# Fitting a helical minibinder to a Knr4/Smi1-like domain

The surface covered by the binder combined acidic loops and strands, an exposed tyrosine, and a helical stretch bearing lysines and hydrophobic side chains. It belonged to a Knr4/Smi1-like domain-containing protein from Burkholderia, and a 76-residue minibinder lay across it with two helices.

Target sequence: MLVENLFGSDGFDFCDQGPSVSAAIVQEVLLGAGFNGKDDFAEFYVRNNGGYFNGGAYFYRDVFFDLAPGDFDSMEVEGFYYIGEKYFDESEVNLRSAEKVRGLRAKYSERRDRFCRTHFPFAGDAGDNDFWIDVGTGEVKYVLWESGGDVDDVVSIAPTFSDFVNNIVPHRRAVQLD

Starting binder: MDEESRQEIKDMKFKVVRAQKFVERAQIKVAAIIKLIEENGGDEDKEEILEDLIEDWEELLEVWNKFQKKYNELKQ

Co-folded model of the target and the binder:
């Protein structure tokens, strides 16, 4: 269940949302998938069709998973991709379309194409990596795309979409000193 | 200059910097696919990726140019 005042005044600067989209349009791009948390995903996009974190946003894997030594934990969330037809205004940037990102990733290899057929991208980081929902399970994954290669790191980060978005924080954690 | 005008200039500067970042990211992607084509030879899939990436880069340049022009106008 989504937090009611998501990304409100709690230190976030979440802006530059795309044009309004209906729940029906959001559910259509998910190709009729019935995954856990689909209603929360559609509700998010009805409230905010994409957007950009002007002041920063971060997610930490250790909220939901026990990490081994040396595993990365911290991820930046640069913003959410928009759904629907292309939209130009002062804030919109072409590469933030979810459907366009999915289509382009799929063209690189058969392995990426198979991944894109079972997942949907909804957010990205500053390093051109992105956050995906497994449309079979509803799990949120982060993908580190290997430049030009067929070997990508697919990492589970949250059990559901609402688990992911409810646990995004506006500031990096302080370095812990002993 | 009043505070509303200073804030409008600041907000437009953020948009210019963000658009520039996306243009630079797009340029890196275009360069990377060109390098793959040079090293491994092209095929229909790589050429289609290149065309798509060039189109995206050009669209981002148009966005950046629009923001830069508006920023310059606000500063005058």
């Amino acid at each position: 269940m989504l937090v009611e005042n998501l990304f409100g005044s709690d230190g976030f600067d979440f802006c530059d949302q795309g044009p309004s989209v209906s729940a029906a349009i959001v559910q259509e791009v998910l190709l009729g998938a019935g995954f856990n948390g689909k209603d929360d995903f559609a509700e998010f996009y009805v409230r905010n069709n994409g957007g950009y974190f002007n002041g920063g946003a971060y997610f930490y894997r250790d909220v939901f998973f026990d990490l081994a030594p040396g595993d990365f934990d911290s991820m930046e969330v640069e913003g959410f991709y928009y759904i629907g037809e292309k939209y130009f205004d002062e804030s919109e940037v072409n590469l933030r379309s979810a459907e366009k990102v999915r289509g382009l990733r799929a063209k690189y290899s058969e392995r990426r194409d198979r991944f894109c057929r079972t997942h949907f991208p909804f957010a990205g980081d500053a390093g051109d990596n992105d956050f995906w929902i497994d449309v079979g399970t509803g799990e949120v994954k982060y993908v580190l795309w290997e430049s030009g290669g067929d070997v990508d790191d697919v990492v589970s980060i949250a059990p559901t979409f609402s688990d992911f978005v409810n646990n995004i924080v506006p500031h990096r954690r302080a370095v812990q000193l002993d | 200059m009043d505070e509303e005008s200073r804030q409008e200039i600041k907000d437009m500067k953020f948009k210019v910097v963000r658009a520039q970042k996306f243009v630079e990211r797009a340029q890196i992607k275009v360069a990377a696919i060109i390098k793959l084509i040079e090293e491994n030879g092209g095929d229909e899939d790589k050429e289609e990726i290149l065309e798509d990436l060039i189109e995206d880069w050009e669209e981002l340049l148009e966005v950046w140019n629009k923001f830069q022009k508006k920023y310059n106008e606000l500063k005058q």

All structures and outcomes here came from computational prediction, and none was checked by experiment. At each step, a script made substitutions in the incumbent, the best binder so far, and the variant was compared with it.

## Helix 1 and the target's Y52 and E78

In step 1, R25K/K66E was predicted to be unfavorable for binding. On helix 1, R25 had formed a salt bridge with target E78 and rested against target A126. Lysine kept only the bridge, and binder F22 lost touch with target V93. Position 66 made no lasting contact either way. Arginine's broader tip may have fitted better here, though the charge reversal at 66 could also have mattered.

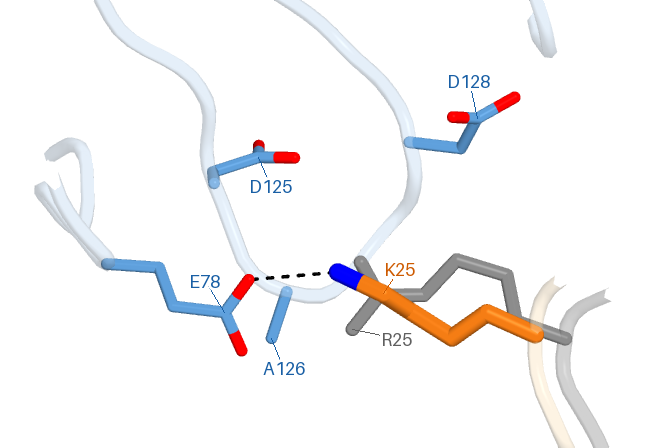
R25K beside target E78, D125, A126 and D128, with the old side chain gray, the new one orange and target residues blue. In every panel, a dashed line is a polar contact in that particular model; some don't hold up in repeat predictions, and the text doesn't count them.

For predicted binding to the target, F22K/G42D in step 2 was strongly detrimental. The ring of binder F22 had lain against target Y52, E78 and V93, while G42 sat in a loop without steady contact. The variant could not be placed reliably. Losing the ring was a plausible cause, as was removing a flexible loop glycine.

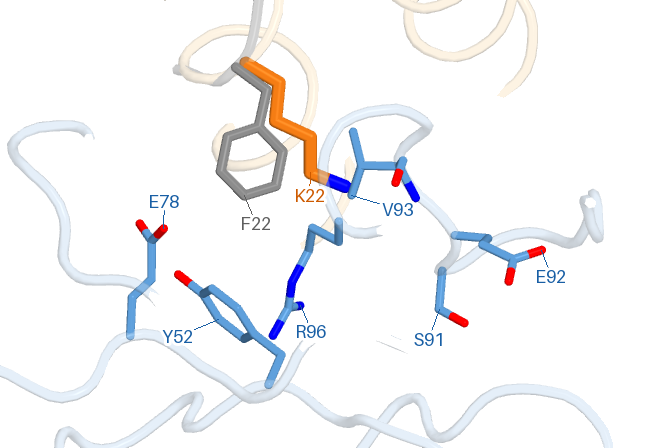
F22K laid onto the earlier pose, near target Y52, E78 and V93.

The F22L/L36V variant of step 3 was modelled to bind more weakly than the incumbent. L22 gave up the ring's contacts and only grazed target N94, while V36 no longer reached target G148. Binder D56 gained contacts with target R96 and K100, but binder K70 lost its bridge to target E90. Both smaller side chains probably left the surface less well covered.

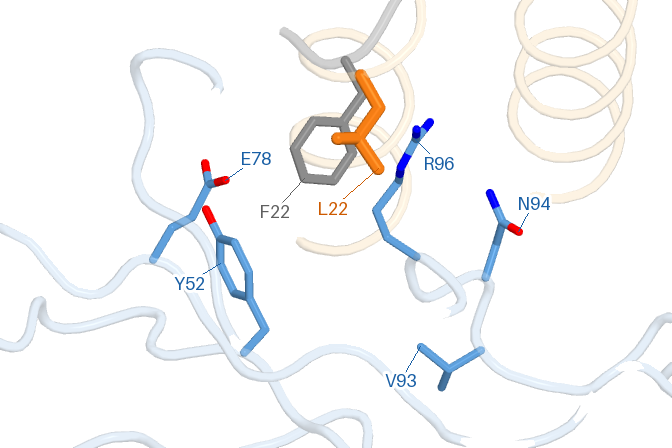
F22L among target Y52, E78, V93, N94 and R96.

In this binder, K21N/R25N sharply reduced predicted binding at step 4, leaving no trustworthy placement. K21 and R25 had both paired with target E78, and K21 had hydrogen-bonded to target Y52. Short, neutral asparagines presumably could not replace that charge pairing.

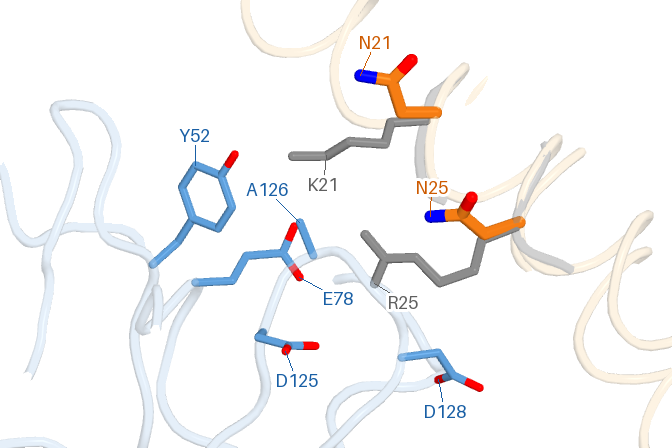
R25N and K21N on the earlier pose, with target Y52, E78, D125, A126 and D128.

Given K15D/R25H/K29G/E59T, the step 5 variant was expected to fall far short of the incumbent. Binder R25 had bridged to target E78, K29 to target D128, and helix 2's E59 to target K86 and K100. Binder K15 had brushed target D16 and E90, acids that aspartate would tend to repel. With so much complementary charge removed and no dependable structure, no single cause stood out.

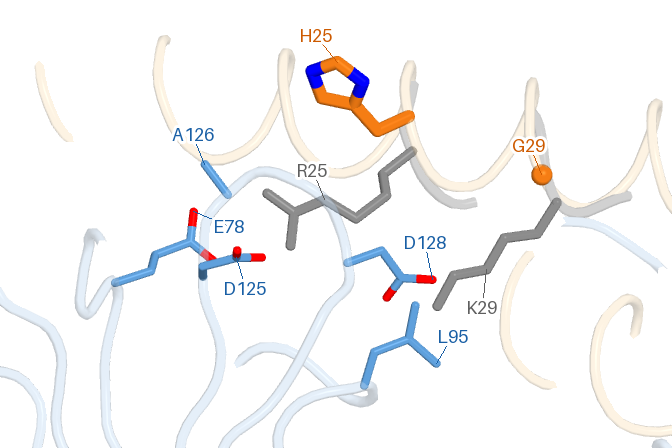
R25H and K29G overlaid on the earlier pose, near target E78, A126 and D128.

## The target's loops around D16 and E92

Taken as a pair, K15R/L60F in step 6 appeared to disfavor predicted binding heavily. The first substitution preserved the positive charge near target D16. The second put a bulky ring where helix 2's L60 had touched target L95. Crowding there was conceivable, but the pose was too uncertain to show it.

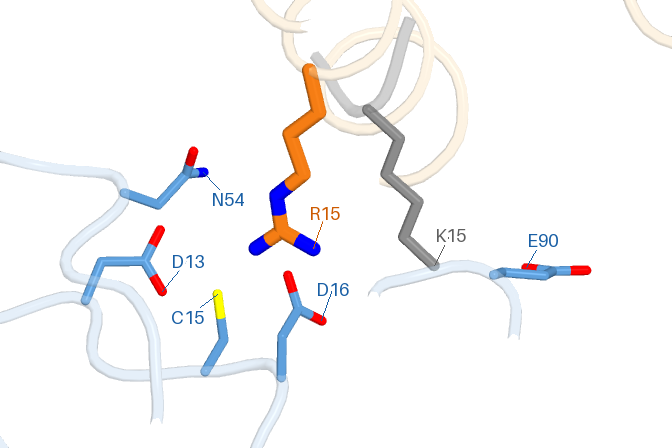
K15R placed on the earlier pose, near target D16, N54 and E90.

At step 7, R18M/F67N was computed to be highly unfavorable for binding, with no credible pose. Binder R18 had bridged to target D16 and leaned on target Y52, and binder F67 had covered target E90. Methionine lacked the charge and asparagine the broad nonpolar face, so either could have contributed.

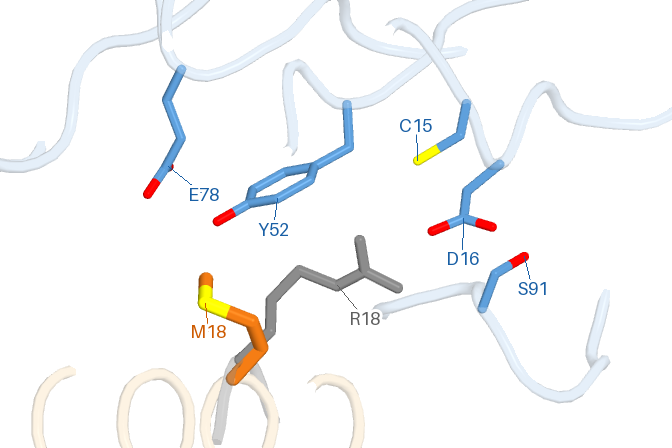
R18M superimposed on the earlier pose, near target D16, Y52 and E78.

For modelled binding, K15R/F67L in step 8 was beneficial, and the variant became the incumbent. Where lysine had only grazed the surface, R15 bridged to target D16 and E92 and lay against V93. L67 met target E92 in place of E90. Binder F14 picked up target N54, F22 traded target E78 and V93 for N94, and E48 lost its packing against target K107. Arginine's reach plausibly suited these acidic loops, though the credit was shared. The result also cast suspicion on L60F in step 6.

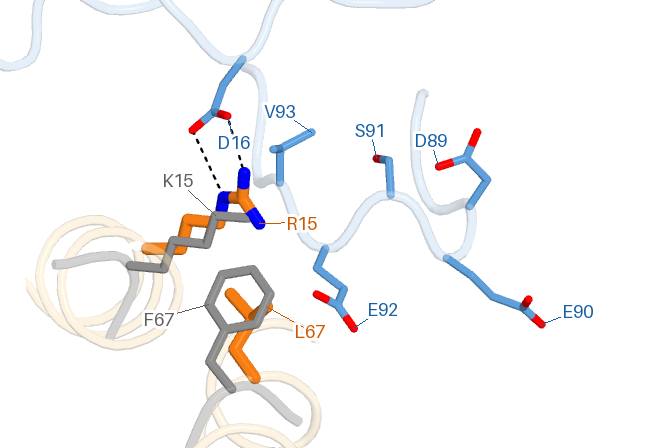
K15R and F67L with target D16, E90, E92 and V93.

In step 9, the F14N/R15K/R25K/D56E variant and the incumbent were predicted to bind about equally, so the incumbent stayed. N14 made only faint contact with target N54, and K15 retained only target D16. K25 held target E78 but lost arginine's packing and backbone hydrogen bond at target A126. E56 switched its bridge from target K100 to R96, while binder I49 and L53 gained contact with target L104. Gains may have offset losses, and with charges preserved, neither arginine looked indispensable.

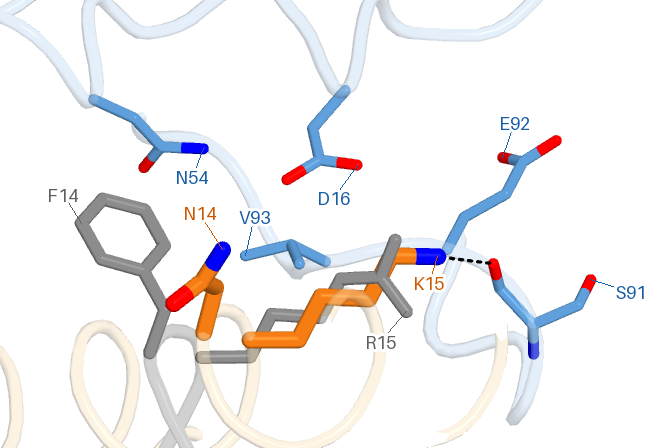
R15K and F14N beside target D16, N54, E92 and V93.

## Helix 2 and the target's helical face

In step 10, F22Y/D56G/E59Q/L67M greatly reduced predicted binding and yielded no reliable complex. Binder D56 and E59 had both paired with target K100, and E59 also with K86. Removing those acids and placing glycine in a helix offered a likely explanation. The milder changes at F22, then against target Y52, N94 and R96, and at L67, against target E92, could not be judged separately.

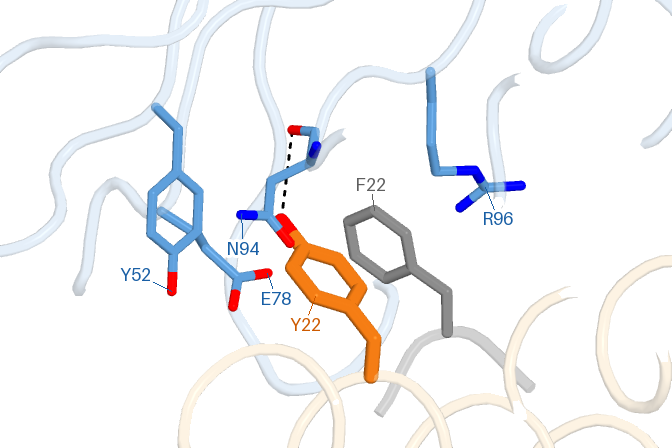
F22Y near target Y52, E78, N94 and R96.

With F14Y/I49E/D52E/L67F, the step 11 variant was expected to trail the incumbent by a wide margin. Y14 still touched target N54, and F67 met target V93 instead of E92. E52 kept the bridge to target K107 but left L104, while E49 kept target Y108 but left K107. Putting a charge in place of isoleucine beside an aromatic ring may have been costly, although these modest shifts did not fully explain the drop.

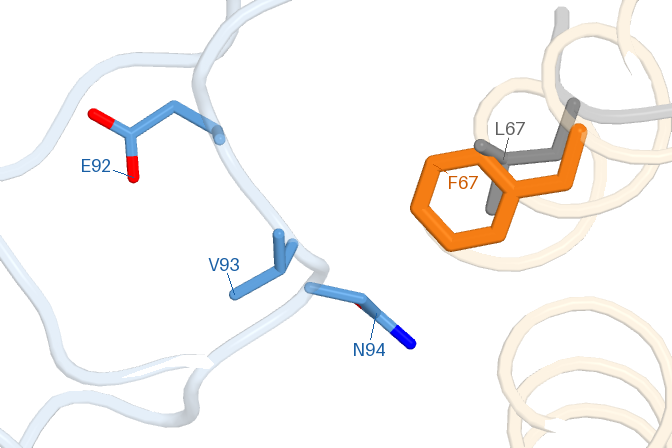
L67F beside target E92, V93 and N94.

Taken together, I33W/L36F/D52A/V63I in step 12 appeared to favor binding in the prediction, and all four were carried forward. Helix 1's I33 and L36 had lacked steady contacts in the incumbent. Now W33 reached target Y108 and G148, and F36 also lay on G148, where the absence of a side chain leaves room for a ring. A52 gave up the salt bridge and L104 contact but touched target K107, while I63, like valine, met target N94. Binder L53 gained target Y108, and D56 gained L104. Broader nonpolar coverage probably outweighed the lost bridge, though no substitution was tested alone.

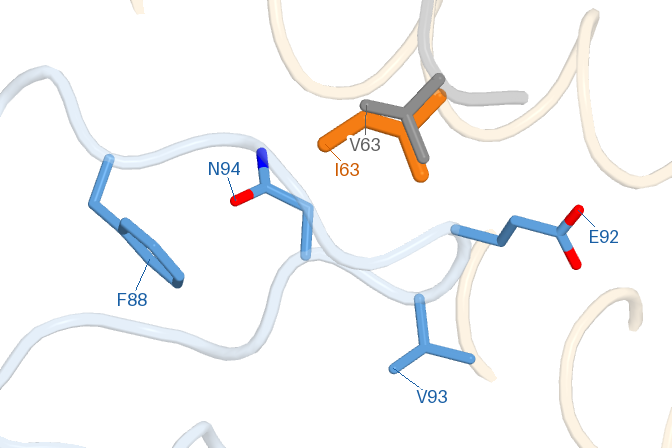
V63I near target F88, E92, V93 and N94.

## Contacts along both helices

At step 13, R15W/A52L was predicted to be very unfavorable for binding. The binder adopted a different pose, with W15 against target Y82, E85 and Y87, whereas R15 had engaged D16 and V93. L52 lost alanine's contact with target K107. Losing the charge at 15 or adding bulk at 52 might have dislodged the original arrangement.

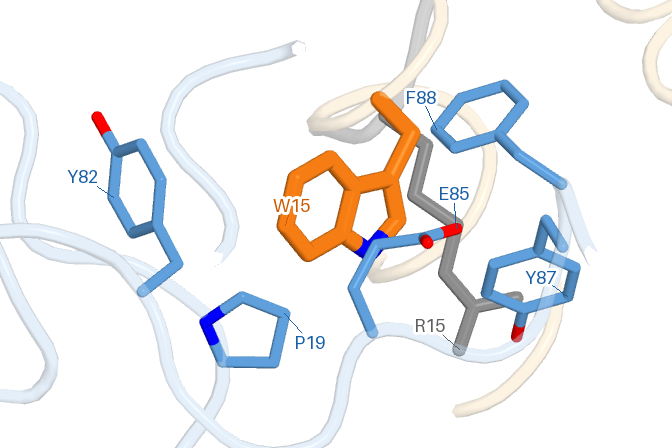
R15W near target Y82, E85 and Y87, with the old binder laid onto the new pose.

For computed binding, I49D/L67Q in step 14 was severely detrimental, and the binder's position became uncertain. Binder I49 had rested on target K107 and Y108, and L67 on target E92. Both nonpolar contacts were replaced with polar groups. As in step 11, an acid at 49 accompanied a large loss, suggesting that this site preferred a hydrophobic residue.

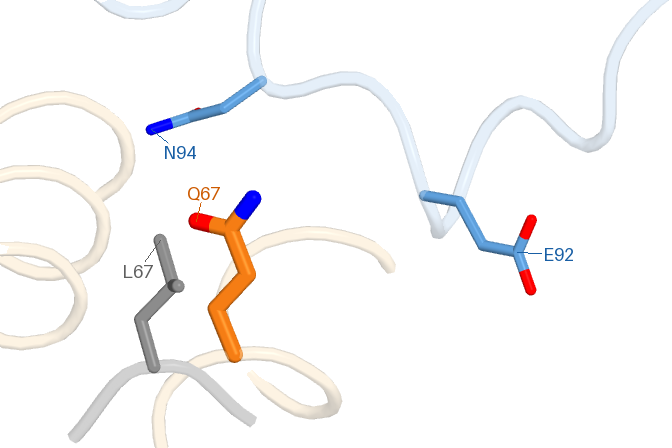
L67Q beside target E92 and N94.

The F14R/R18H/F22M/K29Y variant of step 15 was modelled to bind far more weakly than the incumbent and had no convincing pose. Binder F14 had contacted target N54, R18 had engaged target D16, Y52 and N54, and F22 had covered target Y52 and E78. K29Y removed a positive charge close to target R96 and R105, but also the bridge to D128. Any relief from repulsion was apparently outweighed by the losses.

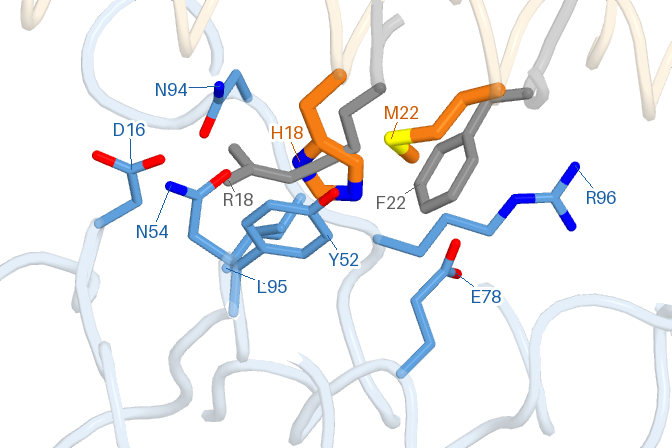
R18H and F22M near target D16, Y52, N54 and E78.

## What this surface asks of a binder

The best design was the step 12 variant, carrying K15R/I33W/L36F/D52A/V63I/F67L. It had a confidently modelled interface and was predicted to bind far better than the start.

Final binder: MDEESRQEIKDMKFRVVRAQKFVERAQIKVAAWIKFIEENGGDEDKEEILEALIEDWEELLEIWNKLQKKYNELKQ

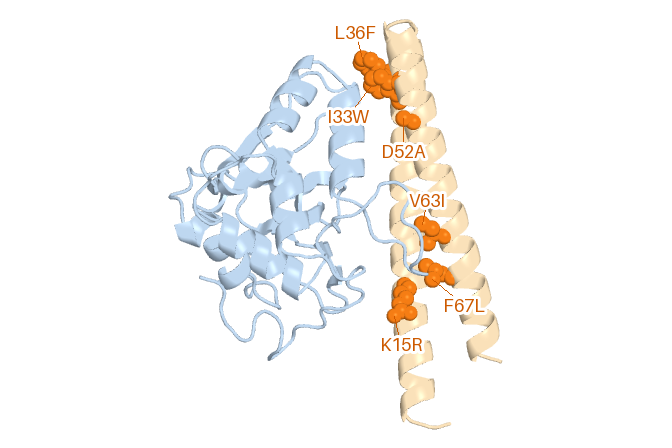
The final complex, with the target pale blue, the binder pale orange and side chains that differ from the start as orange spheres.

On helix 1, the predictions favored positive side chains at 15 and 18 for target D16, at 25 for target E78, and at 29 for target D128. They also favored phenylalanine at 22 against target Y52, and aromatic rings at 33 and 36 over the target's Y108 and G148 patch.

On helix 2, they favored hydrophobic residues at 49 and 53 against target Y108, with acids at 48, 56 and 59 facing target K107, R96 and K100. Alanine fitted at 52, and aliphatic side chains at 63 and 67 lay along the target's E92 to N94 loop.

Because substitutions always came in groups, each preference remained an inference. The predictions argued against stripping helix 1 of its positive charges, replacing F22, putting an acid at 49, enlarging L60, or making 67 polar.